The binder covers a stretch of strands on immunity protein 22 of a polymorphic toxin system, from an unclassified Streptomyces, together with neighbouring helices and loops. This surface mixes many acidic side chains with aromatic and aliphatic ones.

Target sequence: MGYYPSAWLAYGVQIPDTSSDQLEDALGTLDGQRGDQADHVGYLHAGRYDDEDSYLVTQATEAEIGSSVVVAPNRATAEQYADWDHNLAAAARALGMTDPIEPSWLLIAHVA

Starting antibody Fv: VH: QVQLQESGPGLVKPSETLSLTCTVSGYSISLNNWHWVRQAPGKGLEWLGVIFAGGNTRYNTPFTSRLTISVDTSKNQFSLKLSSVTAADTAVYYCARDYFRDFMHWGQGTLVTVSS VL: EIVLTQSPDFQSVTPKEKVTITCRASQSVKYYLHWYQQKPDQSPKLLIKHVRSLESGIPSRFSGSGSGTDFTLTINSLEAEDAATYYCQQGYVRPWTFGQGTKLEIK

Predicted starting complex, target first:
């Protein structure tokens, strides 16, 4: 049995434990998202092998163990952040979340 | 919108080095992981390797001695070099972007023929 | 290396019929199972990611299902434009691998 540690750098928010079925259903209800396809929201289940946390994310980049992710000084424009925040809020609302979300750049440790 | 375009010679002689470049537009190459995949005529898809945003590479086992993937951030390009080619390396070569471990974006592909 | 085996290798189908293509993995790939469509002389096109999530712009007649090692791509009410070769791909363990493909032709 092999474990494959990695990390993700992504813009988004940790959400309550949510199944992939629920996430797929919620994201499937979105009627278009802002920006290019690369700006659209997805999800990650990441963390310990059999005890993962749930995240709504965009701009996800995975770093395998022994590698790194470059964090550019000017990662995005104000317009891109507005599009990402809008898309993430819509996804959170589709999941039935009522509290405002505060997206940020996340460093997520993961074992696959 | 993210677009990928392969470029390079379509004909390579046996024992020489196959060299291709993928030009990425609509997204910064330094913010993602980039792959090469090939498809021999009439055959299926074969993953060759990846270059990570930080510059590290991973190659499929049969290619570890012959394959080099590199990046040129100033040109927003990444490249493939495959040394000591034979007729078995004749294929359409695709560059691709992964996103959540799938291949969301592909180049249109370029055929490379290995022939005397 | 995780081997993906598709079935059938080839199928000649009539428009409006339901088509089912299977993909079996040699070990669990969790939900990292994706489906691609490839038409002649074109690059592969992502249809379904993470088992059942339709990519933007893909018609709703396409659906995916399964878990772990056994996965299915379904085309409800086949259209003539669906004639293509279909591949599954696992993104769980490197090297990432593809199924051998399933070619659909229209009768």
């Amino acid at each position: 049995m092999g474990y494959y540690p990695s990390a993700w750098l992504a813009y988004g928010v940790q959400i309550p434990d949510t199944s992939s079925d629920q996430l797929e259903d919620a994201l499937g209800t979105l009627d278009g998202q802002r920006g290019d396809q690369a700006d659209h929201v997805g999800y990650l289940h990441a963390g310990r092998y059999d005890d993962e946390d749930s995240y709504l994310v965009t701009q996800a980049t995975e770093a395998e163990i022994g590698s790194s992710v470059v964090v550019a000084p000017n990662r995005a424009t104000a317009e891109q952040y507005a599009d990402w925040d809008h898309n993430l809020a819509a996804a959170a609302r589709a999941l039935g979340m009522t509290d405002p979300i505060e997206p940020s750049w996340l460093l997520i440790a993961h074992v696959a | 919108q993210v677009q990928l375009q392969e470029s390079g010679p379509g004909l390579v002689k046996p024992s020489e080095t196959l060299s291709l470049t993928c030009t990425v537009s609509g997204y910064s190459i330094s913010l993602n992981n980039w792959h090469w995949v090939r498809q021999a005529p009439g055959k299926g898809l074969e993953w060759l390797g990846v270059i990570f945003a930080g510059g590290n590479t991973r190659y499929n086992t049969p290619f570890t001695s012959r394959l080099t993937i590199s990046v040129d951030t100033s040109k927003n390009q990444f490249s493939l070099k495959l040394s000591s080619v034979t007729a078995a390396d004749t294929a359409v070569y695709y560059c691709a972007r992964d996103y959540f471990r799938d291949f969301m974006h592909w180049g249109q592909g370029t055929l490379v023929t290995v022939s005397s | 290396e995780i081997v993906l085996t598709q079935s059938p290798d080839f199928q000649s189908v009539t428009p409006k019929e339901k088509v089912t293509i299977t993909c079996r993995a040699s070990q669990s790939v969790k939900y990292y199972l994706h489906w691609y469509q490839q038409k002649p002389d074109q690059s592969p096109k992502l249809l379904i990611k993470h088992v059942r999530s339709l990519e933007s712009g893909i018609p709703s007649r396409f659906s995916g299902s399964g878990s772990g090692t056994d996965f299915t791509l379904t085309i409800n009410s086949l259209e003539a434009e669906d004639a293509a070769t279909y591949y599954c791909q696992q993104g769980y363990v490197r090297p990432w691998t593809f199924g051998q493909g399933t070619k659909l032709e229209i009768k």

Structures and outcomes alike are computed rather than measured, with each edit's effect inferred from a predicted interface. H: and L: mark the binder's heavy and light chains, target residues have no prefix, and numbering is sequential along each chain. The parent sequence is the best design so far.

## Mutant 1

The starting design has no reliable pose, so the partners of L:Tyr31 are unknown. Does L:Y31S strengthen the predicted hold on the target?

No, predicted binding gets weaker. The mutant cannot be placed reliably either, so contacts offer no explanation.

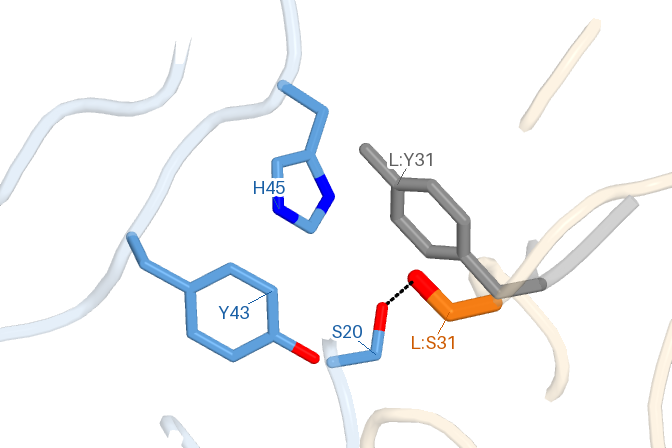
L:Y31S near target Ser20, Tyr43 and His45, with the old side chain gray, the new one orange and target residues blue. Throughout, dashed lines are the polar contacts of just the one model drawn; the discussion ignores those that don't recur across predictions.

## Mutant 2

L:His50 and L:Arg52, in CDR-L2, have no assignable contacts. Is L:H50M + L:R52Y worth synthesizing for tighter binding?

No, it is predicted to bind worse. The pose stays uncertain, and neither edit can be blamed alone.

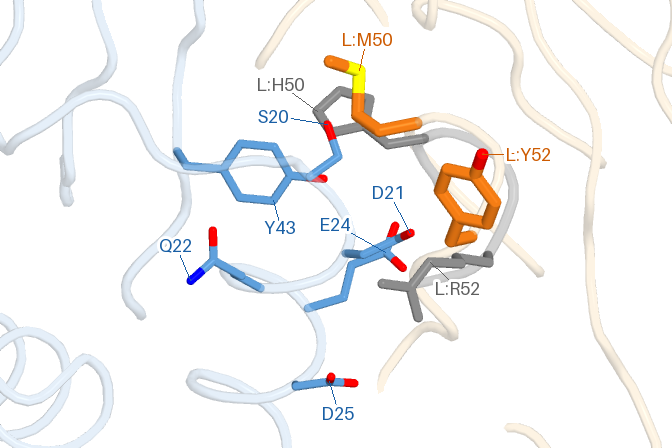
L:H50M + L:R52Y near target Asp21, Glu24, Asp25 and Tyr43.

## Mutant 3

With the partners of L:Arg52 still unknown, how does L:R52S affect the computed favourability of binding?

It goes down, and no dependable pose shows why.

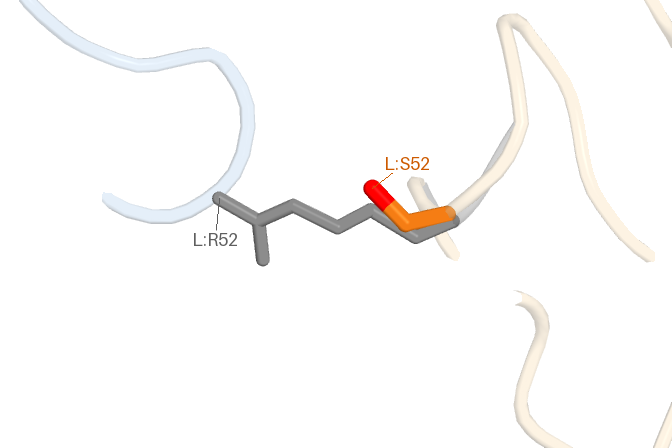
L:R52S, with the old binder overlaid on the new pose.

## Mutant 4

H:Phe52 and H:Ala53, in CDR-H2, likewise lack known partners. Does H:F52R + H:A53Y tighten the modelled grip?

No, modelled binding weakens. The placement remains too uncertain to suggest a cause.

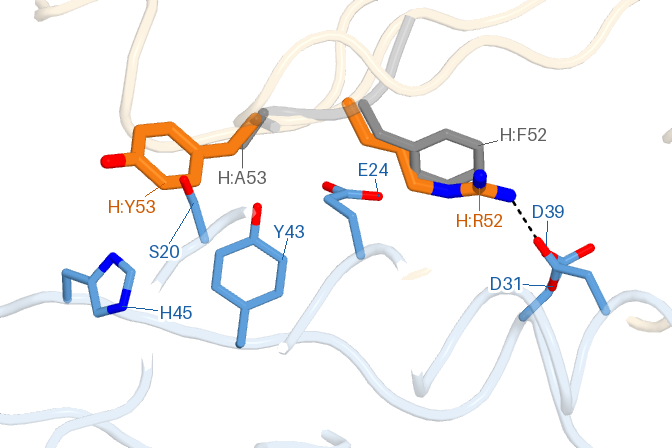
H:F52R + H:A53Y near target Glu24, Asp39, Tyr43 and His45, with the old binder overlaid on the new pose.

## Mutant 5

The parent sequence is still the start, with H:Ala53 unplaced. Is H:A53E worth making for a tighter hold?

Yes, predicted binding improves, and the edit is carried forward. A credible pose appears, in which H:Glu53 forms a salt bridge with Arg75, hydrogen-bonds to Thr61 and rests against Thr61 and Val69. The charge pair probably anchors the loop.

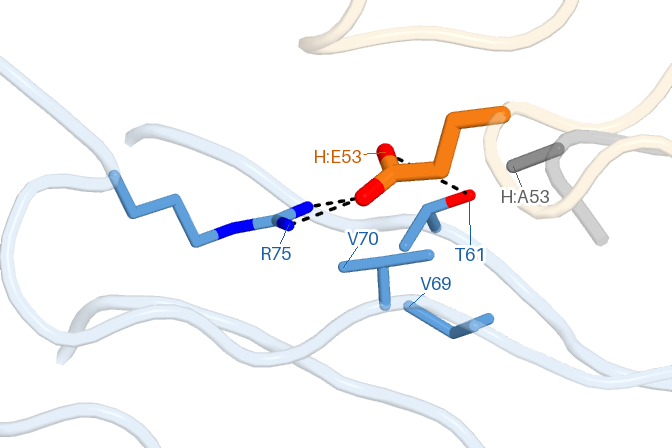
H:A53E near target Thr61, Val69 and Arg75.

## Mutant 6

L:Arg52 now lies against Asp21 and forms a salt bridge with it. What does L:R52H do to the predicted favourability of binding?

It falls, and the pose becomes uncertain again. Histidine, shorter and mostly neutral, is probably a poorer partner for the aspartate.

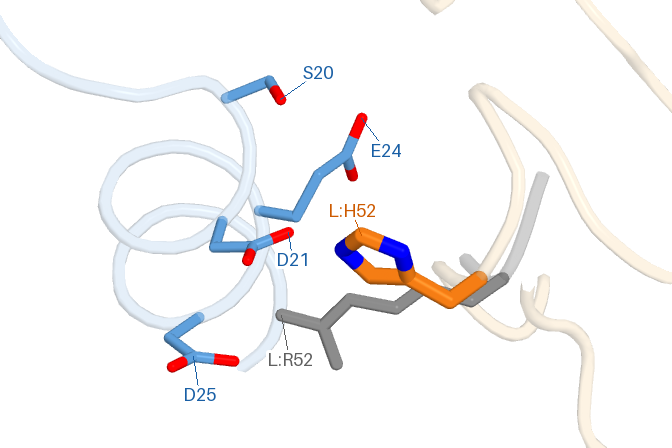
L:R52H near target Asp21, Glu24 and Asp25.

## Mutant 7

L:Tyr31, in CDR-L1, touches His45 and hydrogen-bonds to its backbone. Is L:Y31H expected to strengthen binding?

Yes, predicted binding strengthens, and the edit is kept. L:His31 nestles against Ser20, Tyr43 and His45, while L:His50 gains contact with Glu24 and a hydrogen bond to Tyr43. The smaller ring may let the light chain settle closer, although H:Glu53 loses its hydrogen bond to Thr61.

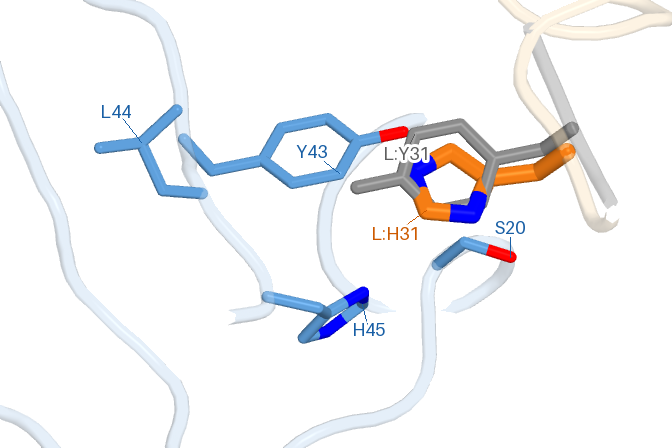
L:Y31H near target Ser20, Tyr43 and His45.

## Mutant 8

H:Glu53 pairs with Arg75 and touches Thr61 and Val69. Would H:E53A be worth synthesizing to gain affinity?

No, it is predicted to bind far worse. The model no longer settles on a pose, consistent with the salt bridge acting as an anchor.

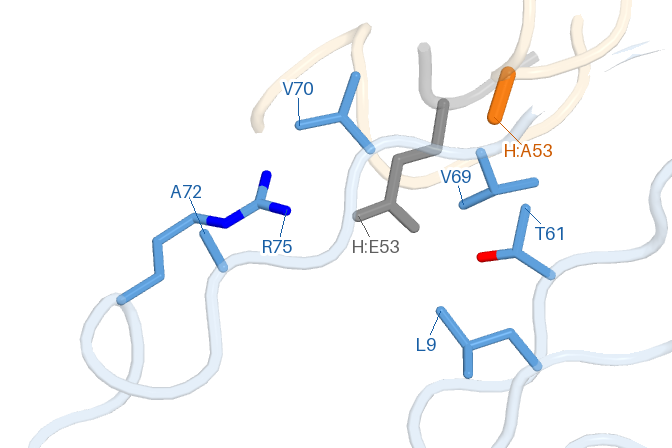
H:E53A near target Thr61, Val69 and Arg75.

## Mutant 9

L:Arg94, in CDR-L3, makes salt bridges with Glu62 and Glu64. How does the computed favourability of binding respond to L:R94G?

It is about the same, and the parent sequence stays. L:Gly94 has no lasting contact, but H:Arg97 gains a hydrogen bond to the Ala38 backbone and H:Tyr99 meets His40. Such gains may offset the loss, or these salt bridges may contribute little.

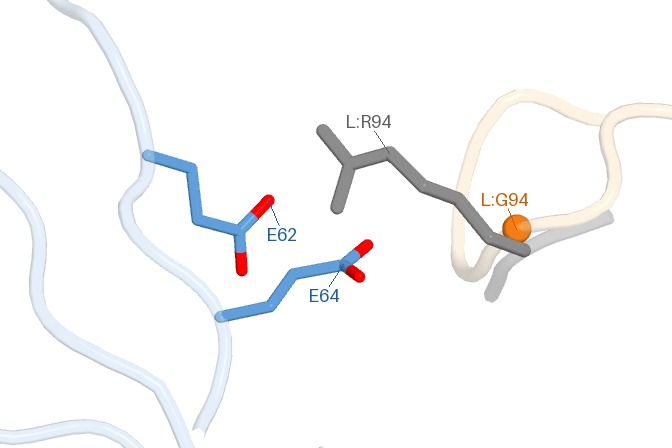
L:R94G near target Glu62 and Glu64.

## Mutant 10

H:Glu53 still contacts Thr61, Val69 and Arg75. Does H:E53S give a firmer predicted hold?

No, the predicted hold weakens. H:Ser53 touches Val69 and hydrogen-bonds to the Val70 backbone, which apparently cannot replace the charge pairing with Arg75.

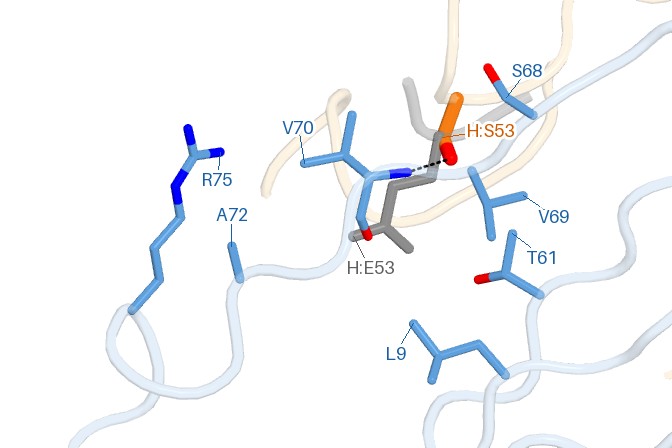
H:E53S near target Thr61, Val69, Val70 and Arg75.

## Mutant 11

H:Phe100, in CDR-H3, sits against Gly42, Val57 and Ala60. Does H:F100L merit synthesis if the goal is tighter binding?

Yes, it is expected to bind better, and it becomes the parent sequence. H:Leu100 keeps Gly42 and Val57 and trades Ala60 for Leu44. A branched side chain may fit this hydrophobic patch better than a flat ring.

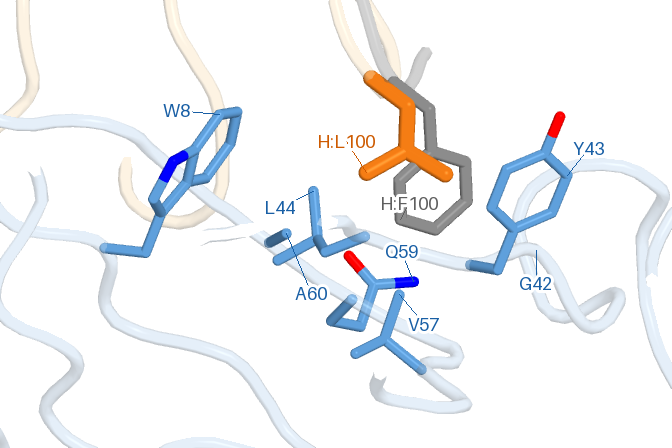
H:F100L near target Gly42, Leu44, Val57 and Ala60.

## Mutant 12

H:Leu31, in CDR-H1, touches Arg75, and L:Ser53, in CDR-L2, hydrogen-bonds to Glu24. How does H:L31W + L:S53H affect the modelled favourability of binding?

It goes up, and both edits are kept. H:Trp31 spreads across Gln59, Arg75, Ala76, Trp84 and Trp105, while L:His53 hydrogen-bonds to Asp21 and leans on Glu24. The broad indole plausibly buries more surface, but this mutant alone cannot divide the credit.

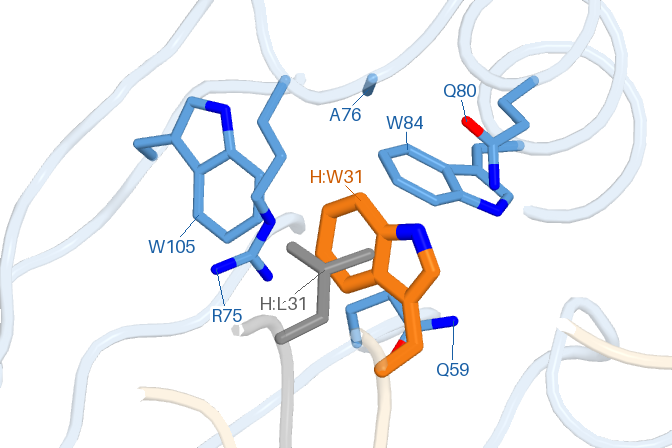
H:L31W near target Gln59, Arg75, Ala76, Trp84 and Trp105.

## Mutant 13

H:Glu53 touches Thr61 and pairs with Arg75, which now also meets H:Trp31. In this setting, does H:E53A strengthen predicted binding?

No, predicted binding becomes far weaker. H:Ala53 only grazes Thr61, and the salt bridge is gone. The tryptophan apparently cannot compensate for the missing charge.

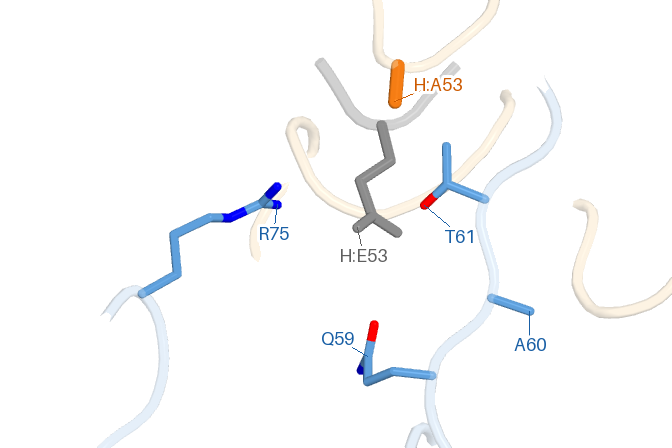
H:E53A near target Gln59, Thr61 and Arg75.

## Mutant 14

H:Trp31 covers the patch around Arg75, Trp84 and Trp105. Is H:W31L worth making for higher affinity?

No, it is computed to bind far worse. H:Leu31 reaches only Arg75. Because L:His53 stays in place, this isolates the tryptophan's value, which probably comes from its wider coverage.

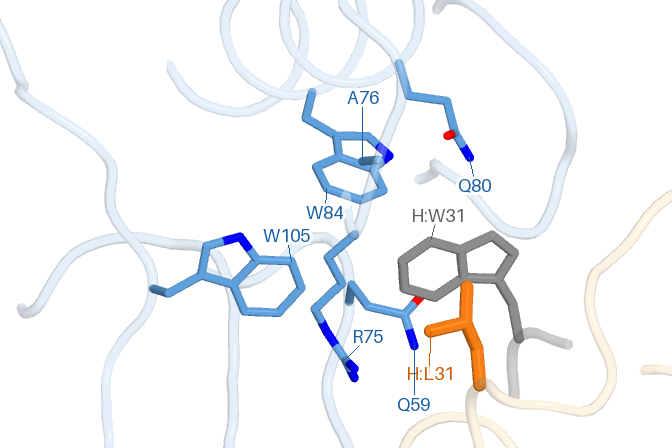
H:W31L near target Gln59, Arg75, Trp84 and Trp105.

## Mutant 15

H:Asn33, in CDR-H1, just brushes Thr61, and L:Gln27, in CDR-L1, has no consistent partner. What happens to the predicted favourability of binding with H:N33S + L:Q27W?

It rises, and both edits join the parent sequence. H:Ser33 makes no persistent contact, L:Trp27 lies against Met1, and L:Lys49 gains a salt bridge with Glu24. New hydrophobic contact or a small repositioning could be responsible, and neither edit is tested alone.

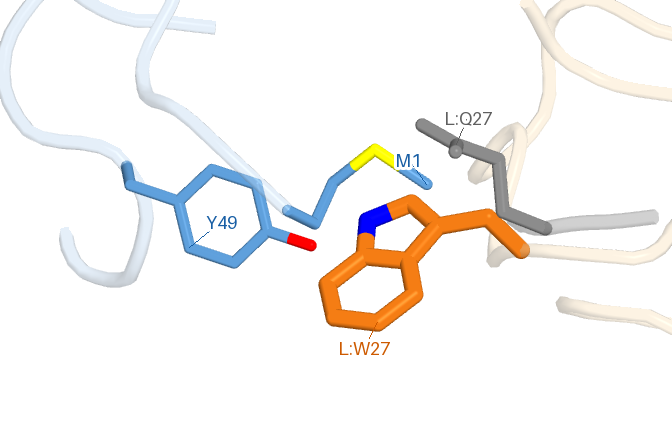
L:Q27W near target Met1 and Tyr49.

## Mutant 16

H:Glu53 pairs with Arg75, while H:Tyr99, in CDR-H3, hydrogen-bonds to the backbone of His40, Gly42 and Thr58. Does H:E53H + H:Y99F improve the modelled grip?

No, modelled binding is far weaker. H:His53 touches Thr61 but makes no salt bridge. H:Phe99 rests on Gly42 and Thr58 but lacks the hydroxyl for those hydrogen bonds. Both losses may matter, though their shares are unknown.

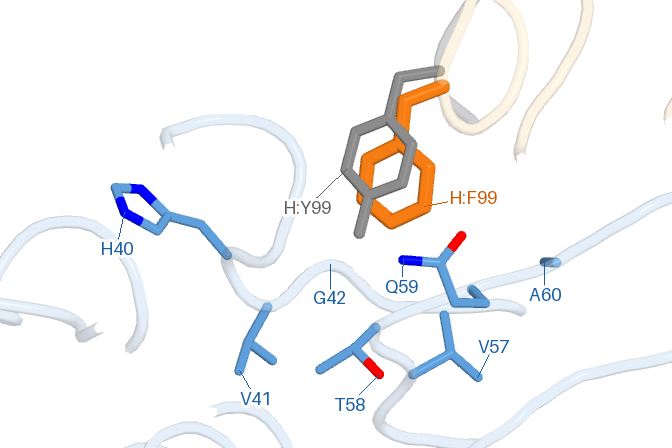
H:Y99F near target His40, Gly42 and Thr58.

## Mutant 17

L:Arg52 forms salt bridges with Asp21 and Asp25, and L:Val93, in CDR-L3, touches Tyr4. Is L:R52P + L:V93I worth synthesizing for tighter binding?

No, it is predicted to bind far worse. L:Pro52 hardly reaches Asp21, while L:Ile93 still meets Tyr4. Lost charge pairing, perhaps with strain from proline, is a likely cause, though the edits are not separated.

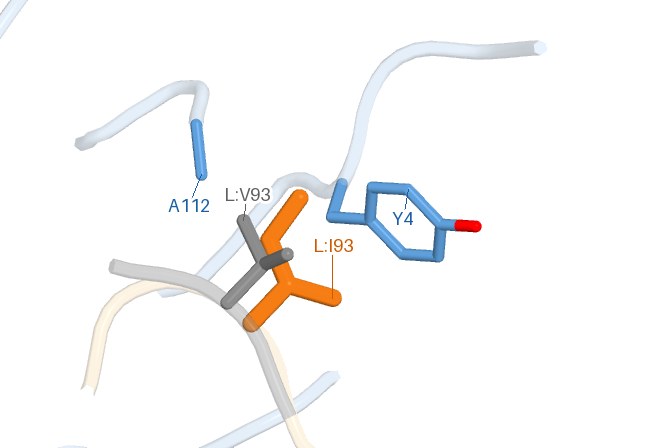
L:V93I near target Tyr4 and Ala112.

## The overall picture

Mutant 15 is the best design, with predicted binding far better than the start. It carries H:L31W + H:N33S + H:A53E + H:F100L + L:Q27W + L:Y31H + L:S53H.

Its sequence: VH: QVQLQESGPGLVKPSETLSLTCTVSGYSISWNSWHWVRQAPGKGLEWLGVIFEGGNTRYNTPFTSRLTISVDTSKNQFSLKLSSVTAADTAVYYCARDYLRDFMHWGQGTLVTVSS VL: EIVLTQSPDFQSVTPKEKVTITCRASWSVKHYLHWYQQKPDQSPKLLIKHVRHLESGIPSRFSGSGSGTDFTLTINSLEAEDAATYYCQQGYVRPWTFGQGTKLEIK

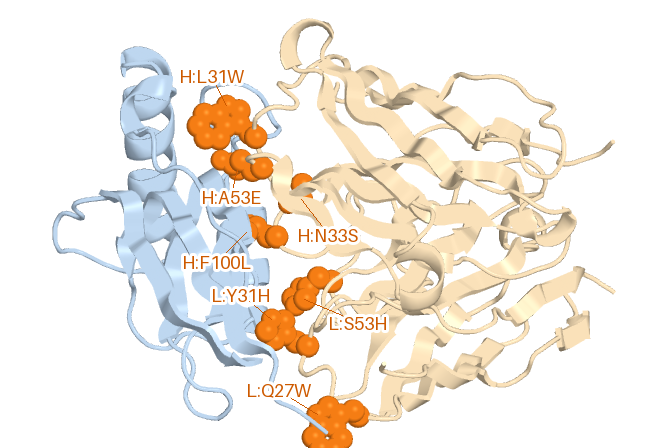
The whole final complex, with the target pale blue, the binder pale orange and side chains that differ from the start as orange spheres.

The predictions most clearly favour glutamate at H:53 to pair with Arg75, a broad tryptophan at H:31 over the neighbouring patch, and arginine at L:52 facing the acidic helix at Asp21 and Asp25. They also prefer leucine to phenylalanine at H:100, against Leu44 and Val57. At L:31, beside His45, they favour histidine over tyrosine, but small size alone seems insufficient, since serine fares worse than tyrosine.

Tyrosine at H:99 looks worth keeping for its hydrogen bonds to the target backbone, although it changes only alongside another edit. The separate values of H:Ser33, L:Trp27 and L:His53 are likewise unknown, and L:Arg94 appears dispensable despite its salt bridges. Above all, the predictions favour designs that avoid removing the negative charge at H:53, shrinking the side chain at H:31 or giving up the positive charge at L:52.